# A Helical Minibinder on a Cupin Surface, Change by Change

Find the tryptophan first. It lies on a strand of the target, a ChrR-like cupin domain-containing protein from Limosilactobacillus, and several neighboring side chains on one binder helix press against it. Around it the target offers a mostly greasy surface, broken by a few polar groups. Cupins are built around a barrel of strands, and most of this site is strand, with loops at its edges.

The structures and the verdicts on binding below were all computed; nothing was measured.

Target sequence: MIRNQNQCPWIPDVEDGHVHLYLKNVLTPEEIGGCLMCLDYPAGHVTEWHDHDFTHAAYIVDGVFLNETQFDKQACCYGPGSFICGPKAQIMRHGATPEQNCHCWFFTDQRFGLHYLDAKAVSHIKAD

Starting binder sequence: MEIKDYVKEAKKEAEKEIDDEEALDEIEDKYTKIFEGFESGELTEDEMFDGITEVLLENKNALQHFLHLAQPLYVAQNS

A model of the two together, with the target as the first chain:
């Protein structure tokens, strides 16, 4: 069953009263063994630190994707056509530059979910 | 990393765990043509999306093939 992405609703991802991104569930684990999603990161916003219990990848369609892992000294920038892969359990945060929203496709090998982390706990793990 | 490079590396790792090499080659060819079509301007985003969703729906292993190998490549980069 093929679902037209224009017919799928945008759903806000909210943590502690803050919208971090909008997501659109297009194909589900029941259909393909994982997810295909469209994501929209608001200009100038970076999510809280989080991890996923699954392998995932993002393909950048428009805008500039900011990505920072627990191993990075600072966020890296990725333009359209970039493909960013991440293993399960990696601690990350993502966002868009101030200039425009970042639109990307998100692939997972399991049902989508994430675990937001305490910023103090992540700061302790990263070598300050 | 460019998507075509990712697809080729993912195939190498999948071949160690998935014993249907001809099916993997066909899936890889479909993905590569669709992404390259969008990047060249031959396909719109909607056309690319429709093509990718058809590949994912036609073969239940296509998504896992595509993602199965990301983890080893990523760990090597962050050692």
């Amino acid at each position: 069953m093929i679902r037209n992405q224009n017919q799928c609703p945008w759903i806000p991802d909210v943590e502690d009263g803050h919208v971090h991104l909008y997501l659109k569930n297009v194909l589900t684990p029941e259909e393909i063994g994982g997810c295909l999603m469209c994501l929209d990161y608001p200009a100038g916003h970076v999510t809280e630190w989080h991890d996923h219990d699954f392998t995932h990848a993002a393909y950048i369609v428009d805008g500039v994707f900011l990505n920072e892992t627990q191993f990075d000294k600072q966020a890296c920038c990725y333009g359209p056509g970039s493909f960013i892969c991440g293993p399960k359990a990696q601690i990350m945060r993502h966002g868009a530059t101030p200039e425009q929203n970042c639109h990307c496709w998100f692939f997972t090998d399991q049902r989508f979910g994430l675990h937001y982390l305490d910023a103090k706990a992540v700061s302790h793990i990263k070598a300050d | 990393m460019e998507i075509k490079d990712y697809v080729k590396e993912a195939k190498k790792e999948a071949e160690k765990e998935i014993d249907d090499e001809e099916a993997l080659d066909e899936i890889e060819d479909k993905y590569t043509k669709i992404f390259e079509g969008f990047e060249s301007g031959e396909l719109t985003e909607d056309e690319m999306f429709d093509g990718i969703t058809e590949v994912l729906l036609e073969n239940k292993n296509a998504l896992q093939h595509f993602l199965h190998l990301a983890q080893p490549l990523y760990v090597a980069q962050n050692s």

The tryptophan is Trp105. In the starting model, binder residues Glu45, Met48, Phe49 and Ile52, all on helix 3, touched it. Farther along that helix, Leu56 and Leu57 met target Leu27 and Ile32. Helix 4 ran past target Phe107 and Phe83, and helix 1 also reached Phe83. This design was the first baseline, and each mutant was compared with the baseline of its moment.

## Y6W, L56A and F66H

This mutant changed helix 1, helix 3 and helix 4 together. Binding-wise, it was predicted to be severely impaired, so the baseline stayed. Before the changes, binder Tyr6 touched target Phe83 and Cys85, Leu56 filled a greasy patch of Leu27, Ile32 and Leu36, and Phe66 lay against Phe83. The model could not place the mutant reliably, so no new contacts can be read. A likely reason is lost greasy surface, since alanine is much smaller than leucine and histidine more polar than phenylalanine, but the three changes cannot be separated.

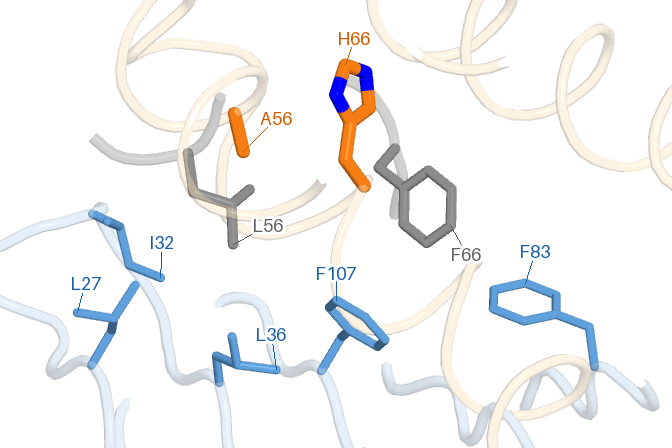
Close-up of L56A and F66H laid onto the earlier design's pose, with the old side chains gray, the new ones orange, and target residues Leu27, Ile32, Leu36, Phe83 and Phe107 blue. The close-ups each come from a single predicted structure, whose polar contacts are dashed; the text follows the consensus of the predictions, so the two can differ.

## H65E and Q71E

Both changes fell on helix 4. The mutant was predicted to gain affinity, and it became the new baseline. Binder residue 65 had no steady target contact before or after. At residue 71, glutamine had hydrogen-bonded to target Thr55 and touched Pro87; glutamate kept only Pro87. Leu56 also lost its contact with target Leu36. The listed contacts therefore shrank while the prediction improved, and they do not explain why.

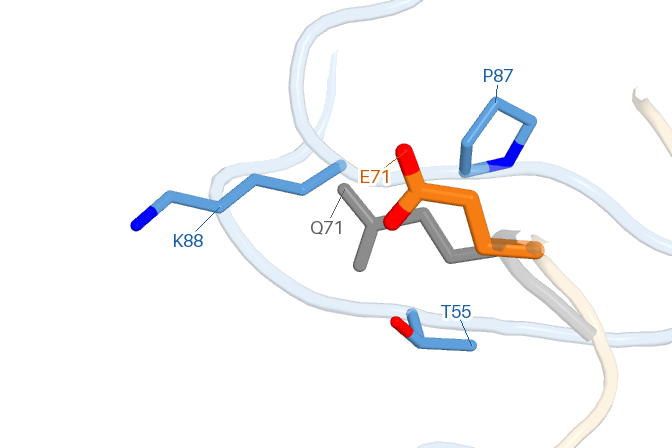
Close-up of Q71E with target residues Thr55, Pro87 and Lys88.

## L56D, L63M and F66L

Here three greasy contact residues changed at once. The computed verdict was strongly detrimental, and the baseline was kept. In it, binder Leu56 touched target Ile32; Leu63 met Ile32, Gly34, Cys35 and Phe107; and Phe66 lay against Phe83 and Phe107. The mutant had no dependable placement to compare. The harshest swap on paper was L56D, which would set a negative charge beside greasy Ile32, though the milder changes may have contributed too.

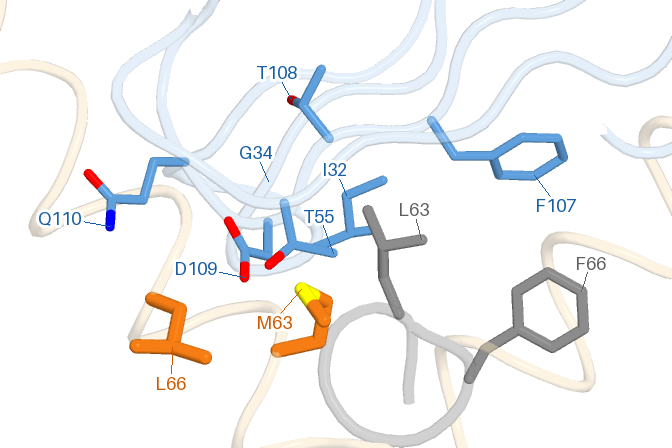
Close-up of L63M and F66L laid onto the earlier design's pose, with target residues Ile32, Gly34, Thr55, Phe107, Thr108, Asp109 and Gln110.

## E45A and L67S

These changes sat on helices 3 and 4. They left the binder's predicted hold on the target much looser than the baseline's, and neither was carried forward. Binder Glu45 had hydrogen-bonded to target His103 and Trp105 and also touched Val61, while Leu67 lay against Phe107, Thr108 and Asp109. The mutant's pose was too uncertain to show what replaced them. Alanine cannot form a side-chain hydrogen bond and serine offers little greasy surface, so either change could plausibly have hurt.

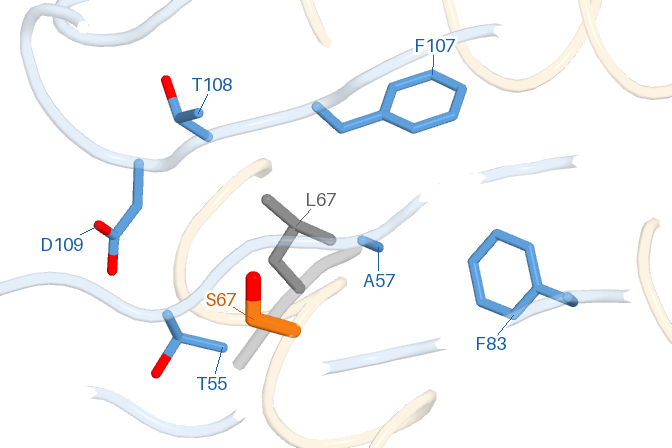
Close-up of L67S with target residues Thr55, Ala57, Phe83, Phe107, Thr108 and Asp109.

## E17F and F49I

Binding-wise, this mutant was predicted to be impaired, though not drastically, and the baseline stood. Residue 17, on helix 1, had no steady target contact with either side chain. Residue 49 lies mid-helix 3, where the phenylalanine had touched target Val26, Leu36, Cys38 and Trp105. Isoleucine kept Trp105 and picked up Gln5 but lost the other three. The smaller side chain probably covered less of the greasy patch. Contacts also moved elsewhere: binder Met48, for instance, lost target Tyr59.

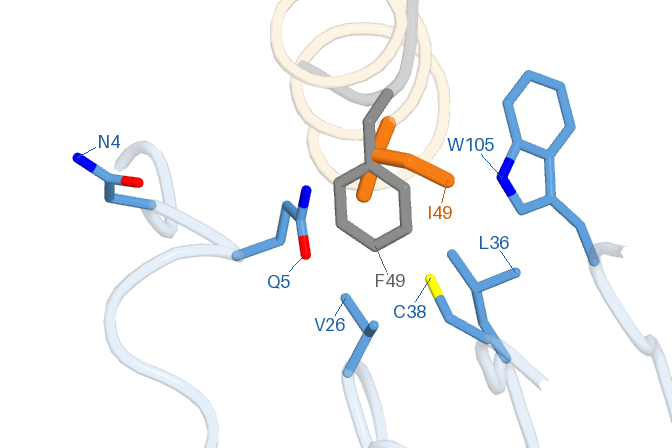
Close-up of F49I with target residues Asn4, Gln5, Val26, Leu36, Cys38 and Trp105.

## E2R, F49D and L63H

The mutant was predicted to lose affinity heavily, and the baseline was unchanged. Binder Glu2, near the start of the chain, had made only slight contact with target residues 80 to 83. Phe49 and Leu63 were more deeply involved, the first with Val26, Leu36, Cys38 and Trp105, the second with Ile32, Gly34, Cys35 and Phe107. No trustworthy pose emerged for the mutant. Aspartate's charge is a poor match for the greasy surface under residue 49, which may be much of the trouble, but the other changes were not tested apart.

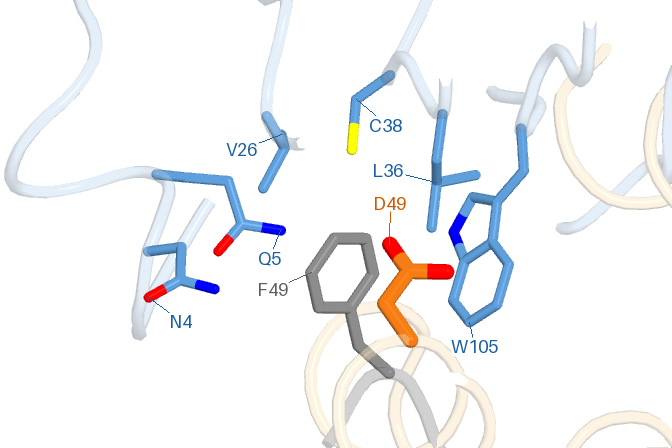
Close-up of F49D laid onto the earlier design's pose, with target residues Asn4, Gln5, Val26, Leu36, Cys38 and Trp105.

## L67K

This was a single change, so its effect can be read directly. The computed verdict was strongly detrimental, and Leu67 remained in the baseline. That leucine, on helix 4, touched target Phe107, Thr108 and Asp109. With lysine the model lost any clear placement. Lysine's positive charge might have been expected to suit the negative Asp109, yet the prediction went the other way. The likelier issue is that the position needs a greasy side chain against Phe107.

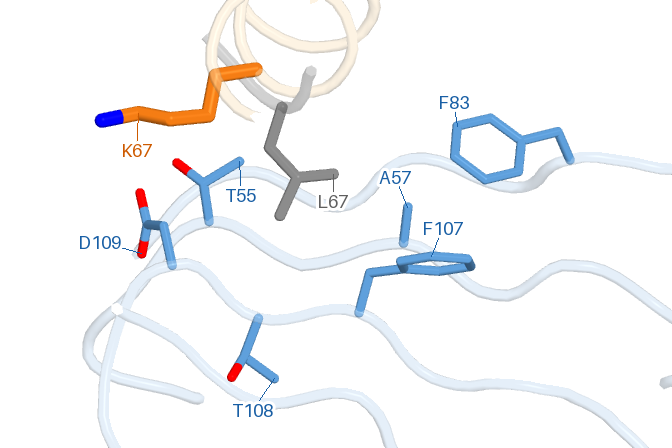
Close-up of L67K laid onto the earlier design's pose, with target residues Thr55, Ala57, Phe83, Phe107, Thr108 and Asp109.

## M1L, F35W and E45H

Together these changes left the binder's modelled hold on the target looser than the baseline's, so they were dropped. The whole binder shifted. Its residue 1 lost a backbone-to-backbone hydrogen bond with target Phe83. Trp35 kept the old contact with Tyr59 and added Phe83. His45 hydrogen-bonded to Tyr59 but gave up the bonds to His103 and Trp105 that Glu45 had made. Binder Ile3 lost its contacts with Tyr59, Phe83 and Gly81. Losing the negative charge at residue 45 may have mattered, but the shift blurs the comparison.

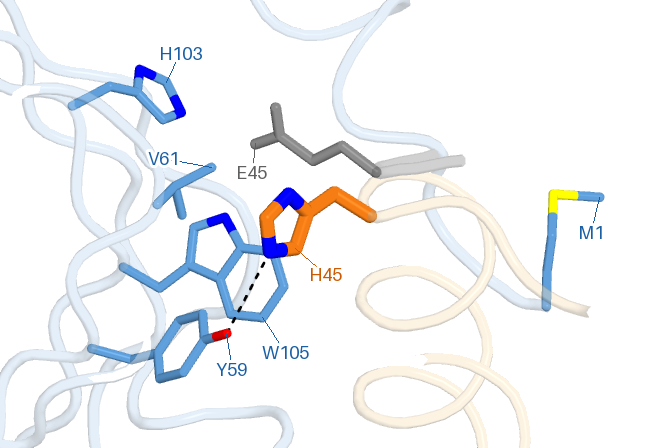
Close-up of E45H with target residues Met1, Tyr59, Val61, His103 and Trp105.

## F49M

Binding-wise, this single change was predicted to be an improvement, and Met49 entered the baseline. Phenylalanine had touched target Val26, Leu36, Cys38 and Trp105. Methionine kept all of these except Cys38 and added Gln5, while binder Tyr74, on helix 4, gained Cys85. Methionine is greasy and flexible, which probably let it hold most of the patch without an aromatic ring.

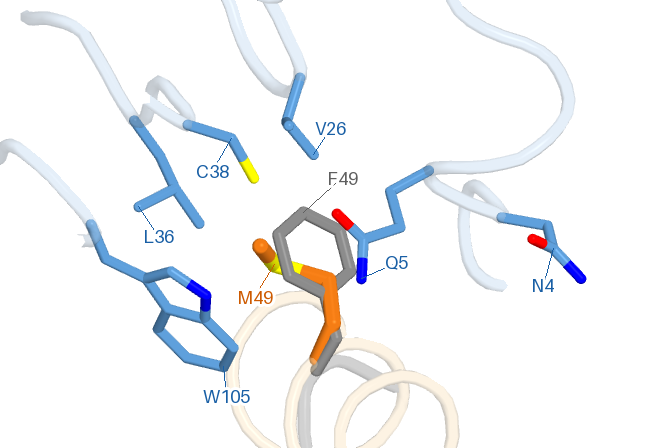
Close-up of F49M with target residues Asn4, Gln5, Val26, Leu36, Cys38 and Trp105.

## D46E and Q64I

This mutant was predicted to lose affinity, by a plain margin, and the baseline stayed. Binder Asp46, on helix 3, had hydrogen-bonded to target Gln5 and Asn6; the longer glutamate only grazed Asn6. On helix 4, the side chain of Gln64 had hydrogen-bonded to the backbone of Asp109, while isoleucine made only slight contact there. Isoleucine has no polar side-chain group to replace that bond. A new hydrogen bond from binder His68 to Asp109 evidently did not make up the difference.

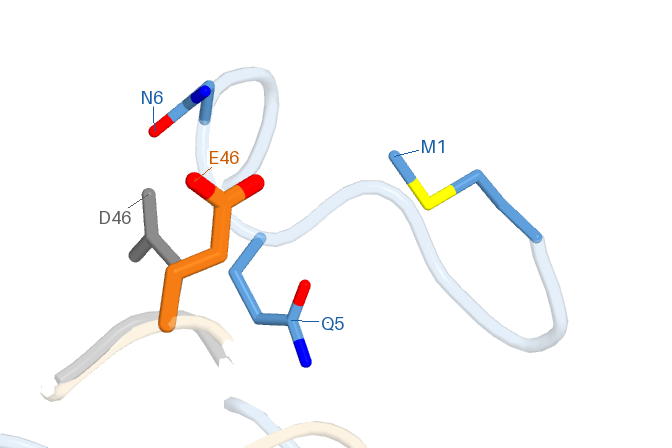
Close-up of D46E with target residues Met1, Gln5 and Asn6.

## E39V, E45S and Y74L

The computed verdict on this mutant was strongly detrimental, and none of its changes was kept. In the baseline all three binder residues formed hydrogen bonds: Glu39 to target Tyr59, Glu45 to His103 and Trp105, and Tyr74 to Gln90. Tyr74 also touched Cys85 and Pro87. The mutant could not be placed with confidence. Valine and leucine cannot form side-chain hydrogen bonds, and serine is shorter than glutamate, so lost polar contacts are a reasonable suspect.

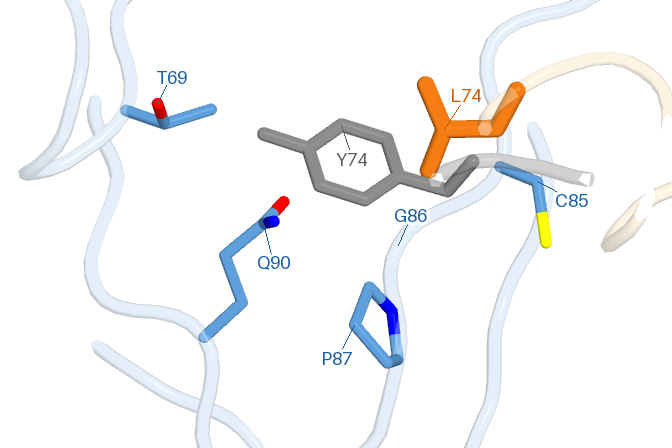
Close-up of Y74L with target residues Thr69, Cys85, Gly86, Pro87 and Gln90.

## Y6H, D46N and M48L

These changes left the binder's expected hold on the target far looser than the baseline's, which was retained. This time there were contacts to compare. His6 lost the steady contact with target Phe83 and Cys85 that Tyr6 had made. Asn46 kept its hydrogen bond to Gln5 but lost the one to Asn6. Leu48 still touched Trp105 but no longer Tyr59. Each change cost something, and the smaller aromatic ring at residue 6 may have cost the most, though the mutant cannot settle that.

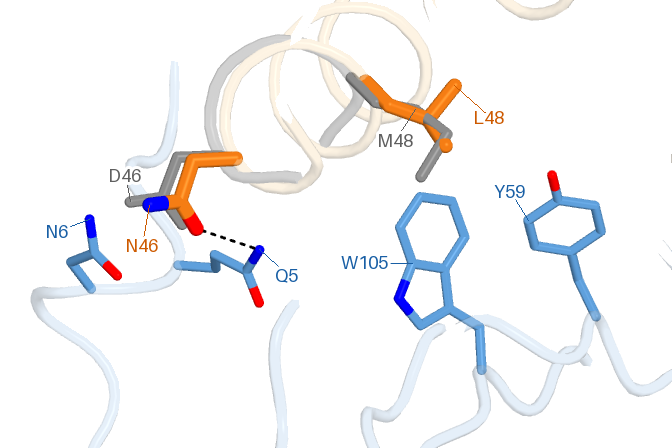
Close-up of D46N and M48L with target residues Gln5, Asn6, Tyr59 and Trp105.

## M49F, N61Y and P72L

Binding-wise, this mutant was predicted to be improved, and it became the baseline. Phe49, restored, touched everything Met49 had and regained target Cys38. Residues 61 and 72, on helix 4, had no steady target contact before or after. Binder Glu45 gained a hydrogen bond to Tyr59, while Ile3 lost contacts with Tyr59 and Gly81. Since methionine had earlier been favored over phenylalanine, the return to Phe49 is not an obvious source of the gain. The other two changes may have helped in ways the contacts do not show.

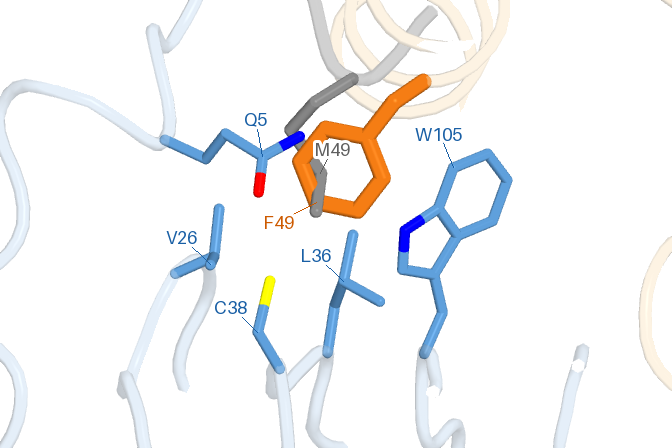
Close-up of M49F with target residues Gln5, Val26, Leu36, Cys38 and Trp105.

## A70Y

This lone change on helix 4 was predicted to cost a great deal of affinity, and Ala70 stayed in the baseline. Alanine had touched only target Phe83. Tyrosine reached Ala57, Ala58, Tyr59 and Phe83, and its side chain hydrogen-bonded to the backbone of Ala58 and Tyr59. Meanwhile binder Phe35 lost Phe83, Phe49 lost Cys38, and Asp50 lost Ile2. The bulky ring probably disturbed its neighbors' fit, a reminder that more contacts at one residue need not mean a better interface.

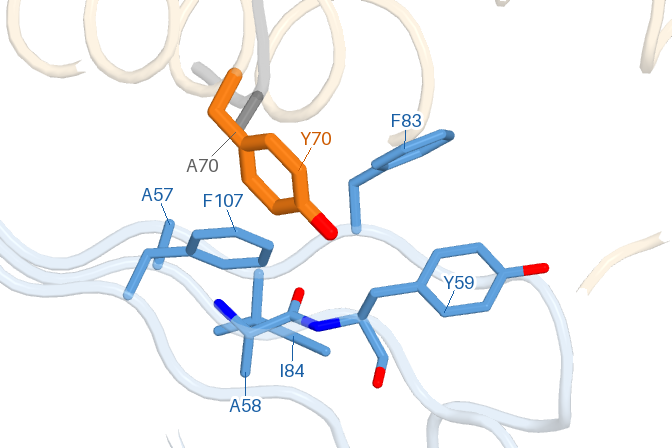
Close-up of A70Y with target residues Ala57, Ala58, Tyr59, Phe83, Ile84 and Phe107.

## F38Y and F49W

The computed verdict was strongly detrimental, and the baseline held. Residue 38, on helix 2, only grazed target Tyr59 with either side chain. At residue 49, tryptophan kept Trp105 and gained Tyr59 and Phe107, but lost Gln5, Val26, Leu36 and Cys38. Its larger ring system was probably too big for the patch phenylalanine had filled. Glu45 and Met48 also lost contacts with Tyr59.

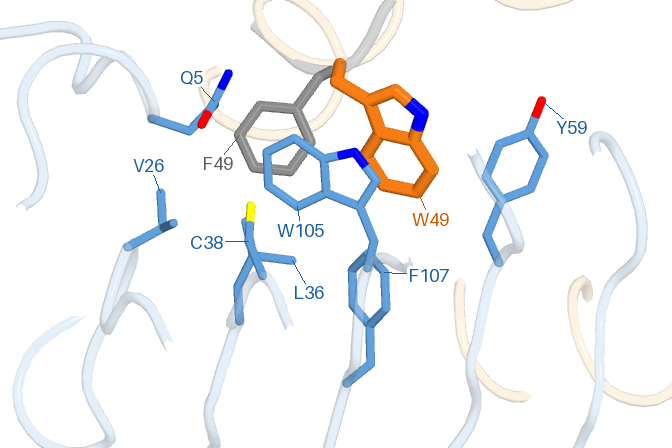
Close-up of F49W with target residues Gln5, Val26, Leu36, Cys38, Tyr59, Trp105 and Phe107.

## F49E, L67H and Y74I

Together these changes left the binder's predicted hold much looser than the baseline's, and all were discarded. Phe49 had covered target Gln5, Val26, Leu36, Cys38 and Trp105; Leu67 had touched Phe107 and Asp109; and Tyr74 had met Tyr78, Phe83, Ile84 and Cys85. The mutant gave no pose worth reading. Glutamate's charge facing a greasy patch is a plausible cause, without clearing the other two changes.

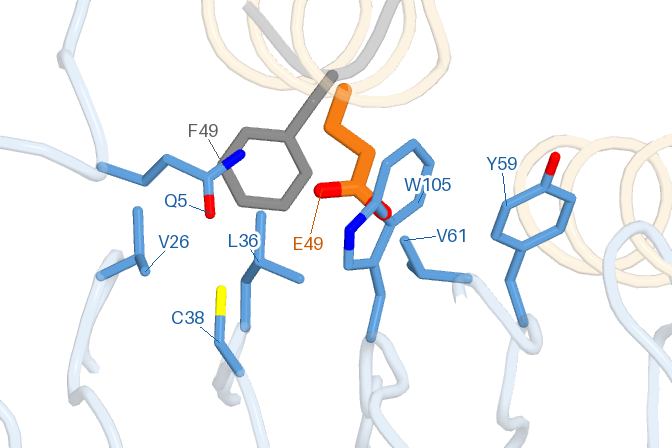
Close-up of F49E laid onto the earlier design's pose, with target residues Gln5, Val26, Leu36, Cys38, Tyr59, Val61 and Trp105.

## F49I, L67F and Y74H

Binding-wise, this mutant was predicted to be essentially unchanged, and the baseline was not replaced. Ile49 kept only target Leu36 and Trp105. Phe67 kept Phe107 and Asp109 and added Thr55, His56, Ala57 and Thr108. His74 lost Tyr78 but kept Phe83, Ile84 and Cys85, and its side chain hydrogen-bonded to the backbone of Phe83. The larger greasy surface at residue 67 may have offset the loss at residue 49, but the changes were never separated.

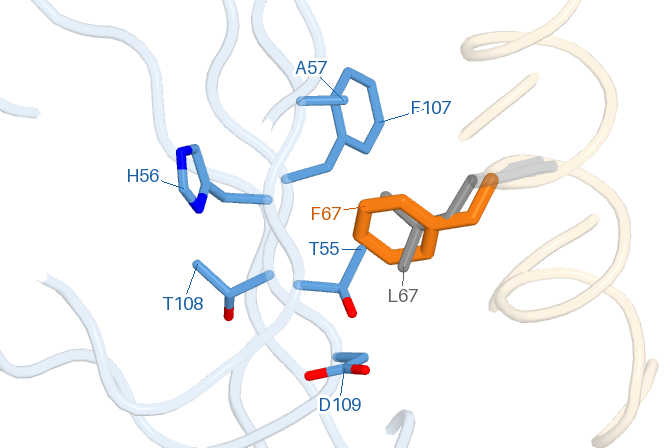
Close-up of L67F with target residues Thr55, His56, Ala57, Phe107, Thr108 and Asp109.

## The best design

The best design overall was the M49F, N61Y and P72L mutant, predicted to bind far better than the starting binder. It differs from the start by H65E, Q71E, N61Y and P72L; residue 49 is phenylalanine again.

Final binder sequence: MEIKDYVKEAKKEAEKEIDDEEALDEIEDKYTKIFEGFESGELTEDEMFDGITEVLLENKYALQEFLHLAELLYVAQNS

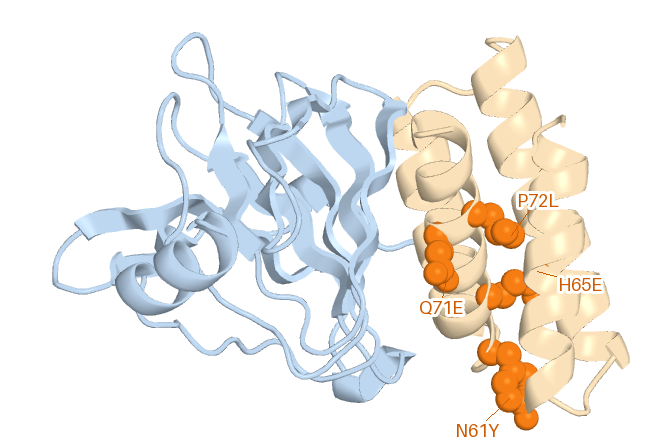
The whole final complex, with the target pale blue, the binder pale orange, and the side chains that differ from the start shown as orange spheres.

## What this target wants from a binder

The predictions favor a greasy face on helix 3. Residue 49 carries its center, over target Val26, Leu36, Cys38 and Trp105, and wants phenylalanine or methionine. Isoleucine covered less, tryptophan lost most of the patch, and the mutants with acids there fared very badly. Leu56 probably belongs to the same greasy face, since mutants with alanine or aspartate there did poorly, though always alongside other changes.

On helix 4, residue 67 needs a greasy side chain against Phe107. Lysine alone was heavily disfavored, mutants with serine or histidine also failed, and phenylalanine was tolerated in company. Leu63 and Phe66 are best left greasy and unchanged, with less certainty. Residue 70 should stay small.

Polar contacts matter at the edges. The predictions favor keeping Glu45 near Tyr59 and Trp105, and Asp46 near Gln5, although neither was tested alone. What to avoid is charge over the greasy patch and bulk where the fit is already close. Finally, the changes that distinguish the best design mostly lie outside the listed contacts, so contacts alone do not explain its predicted gain.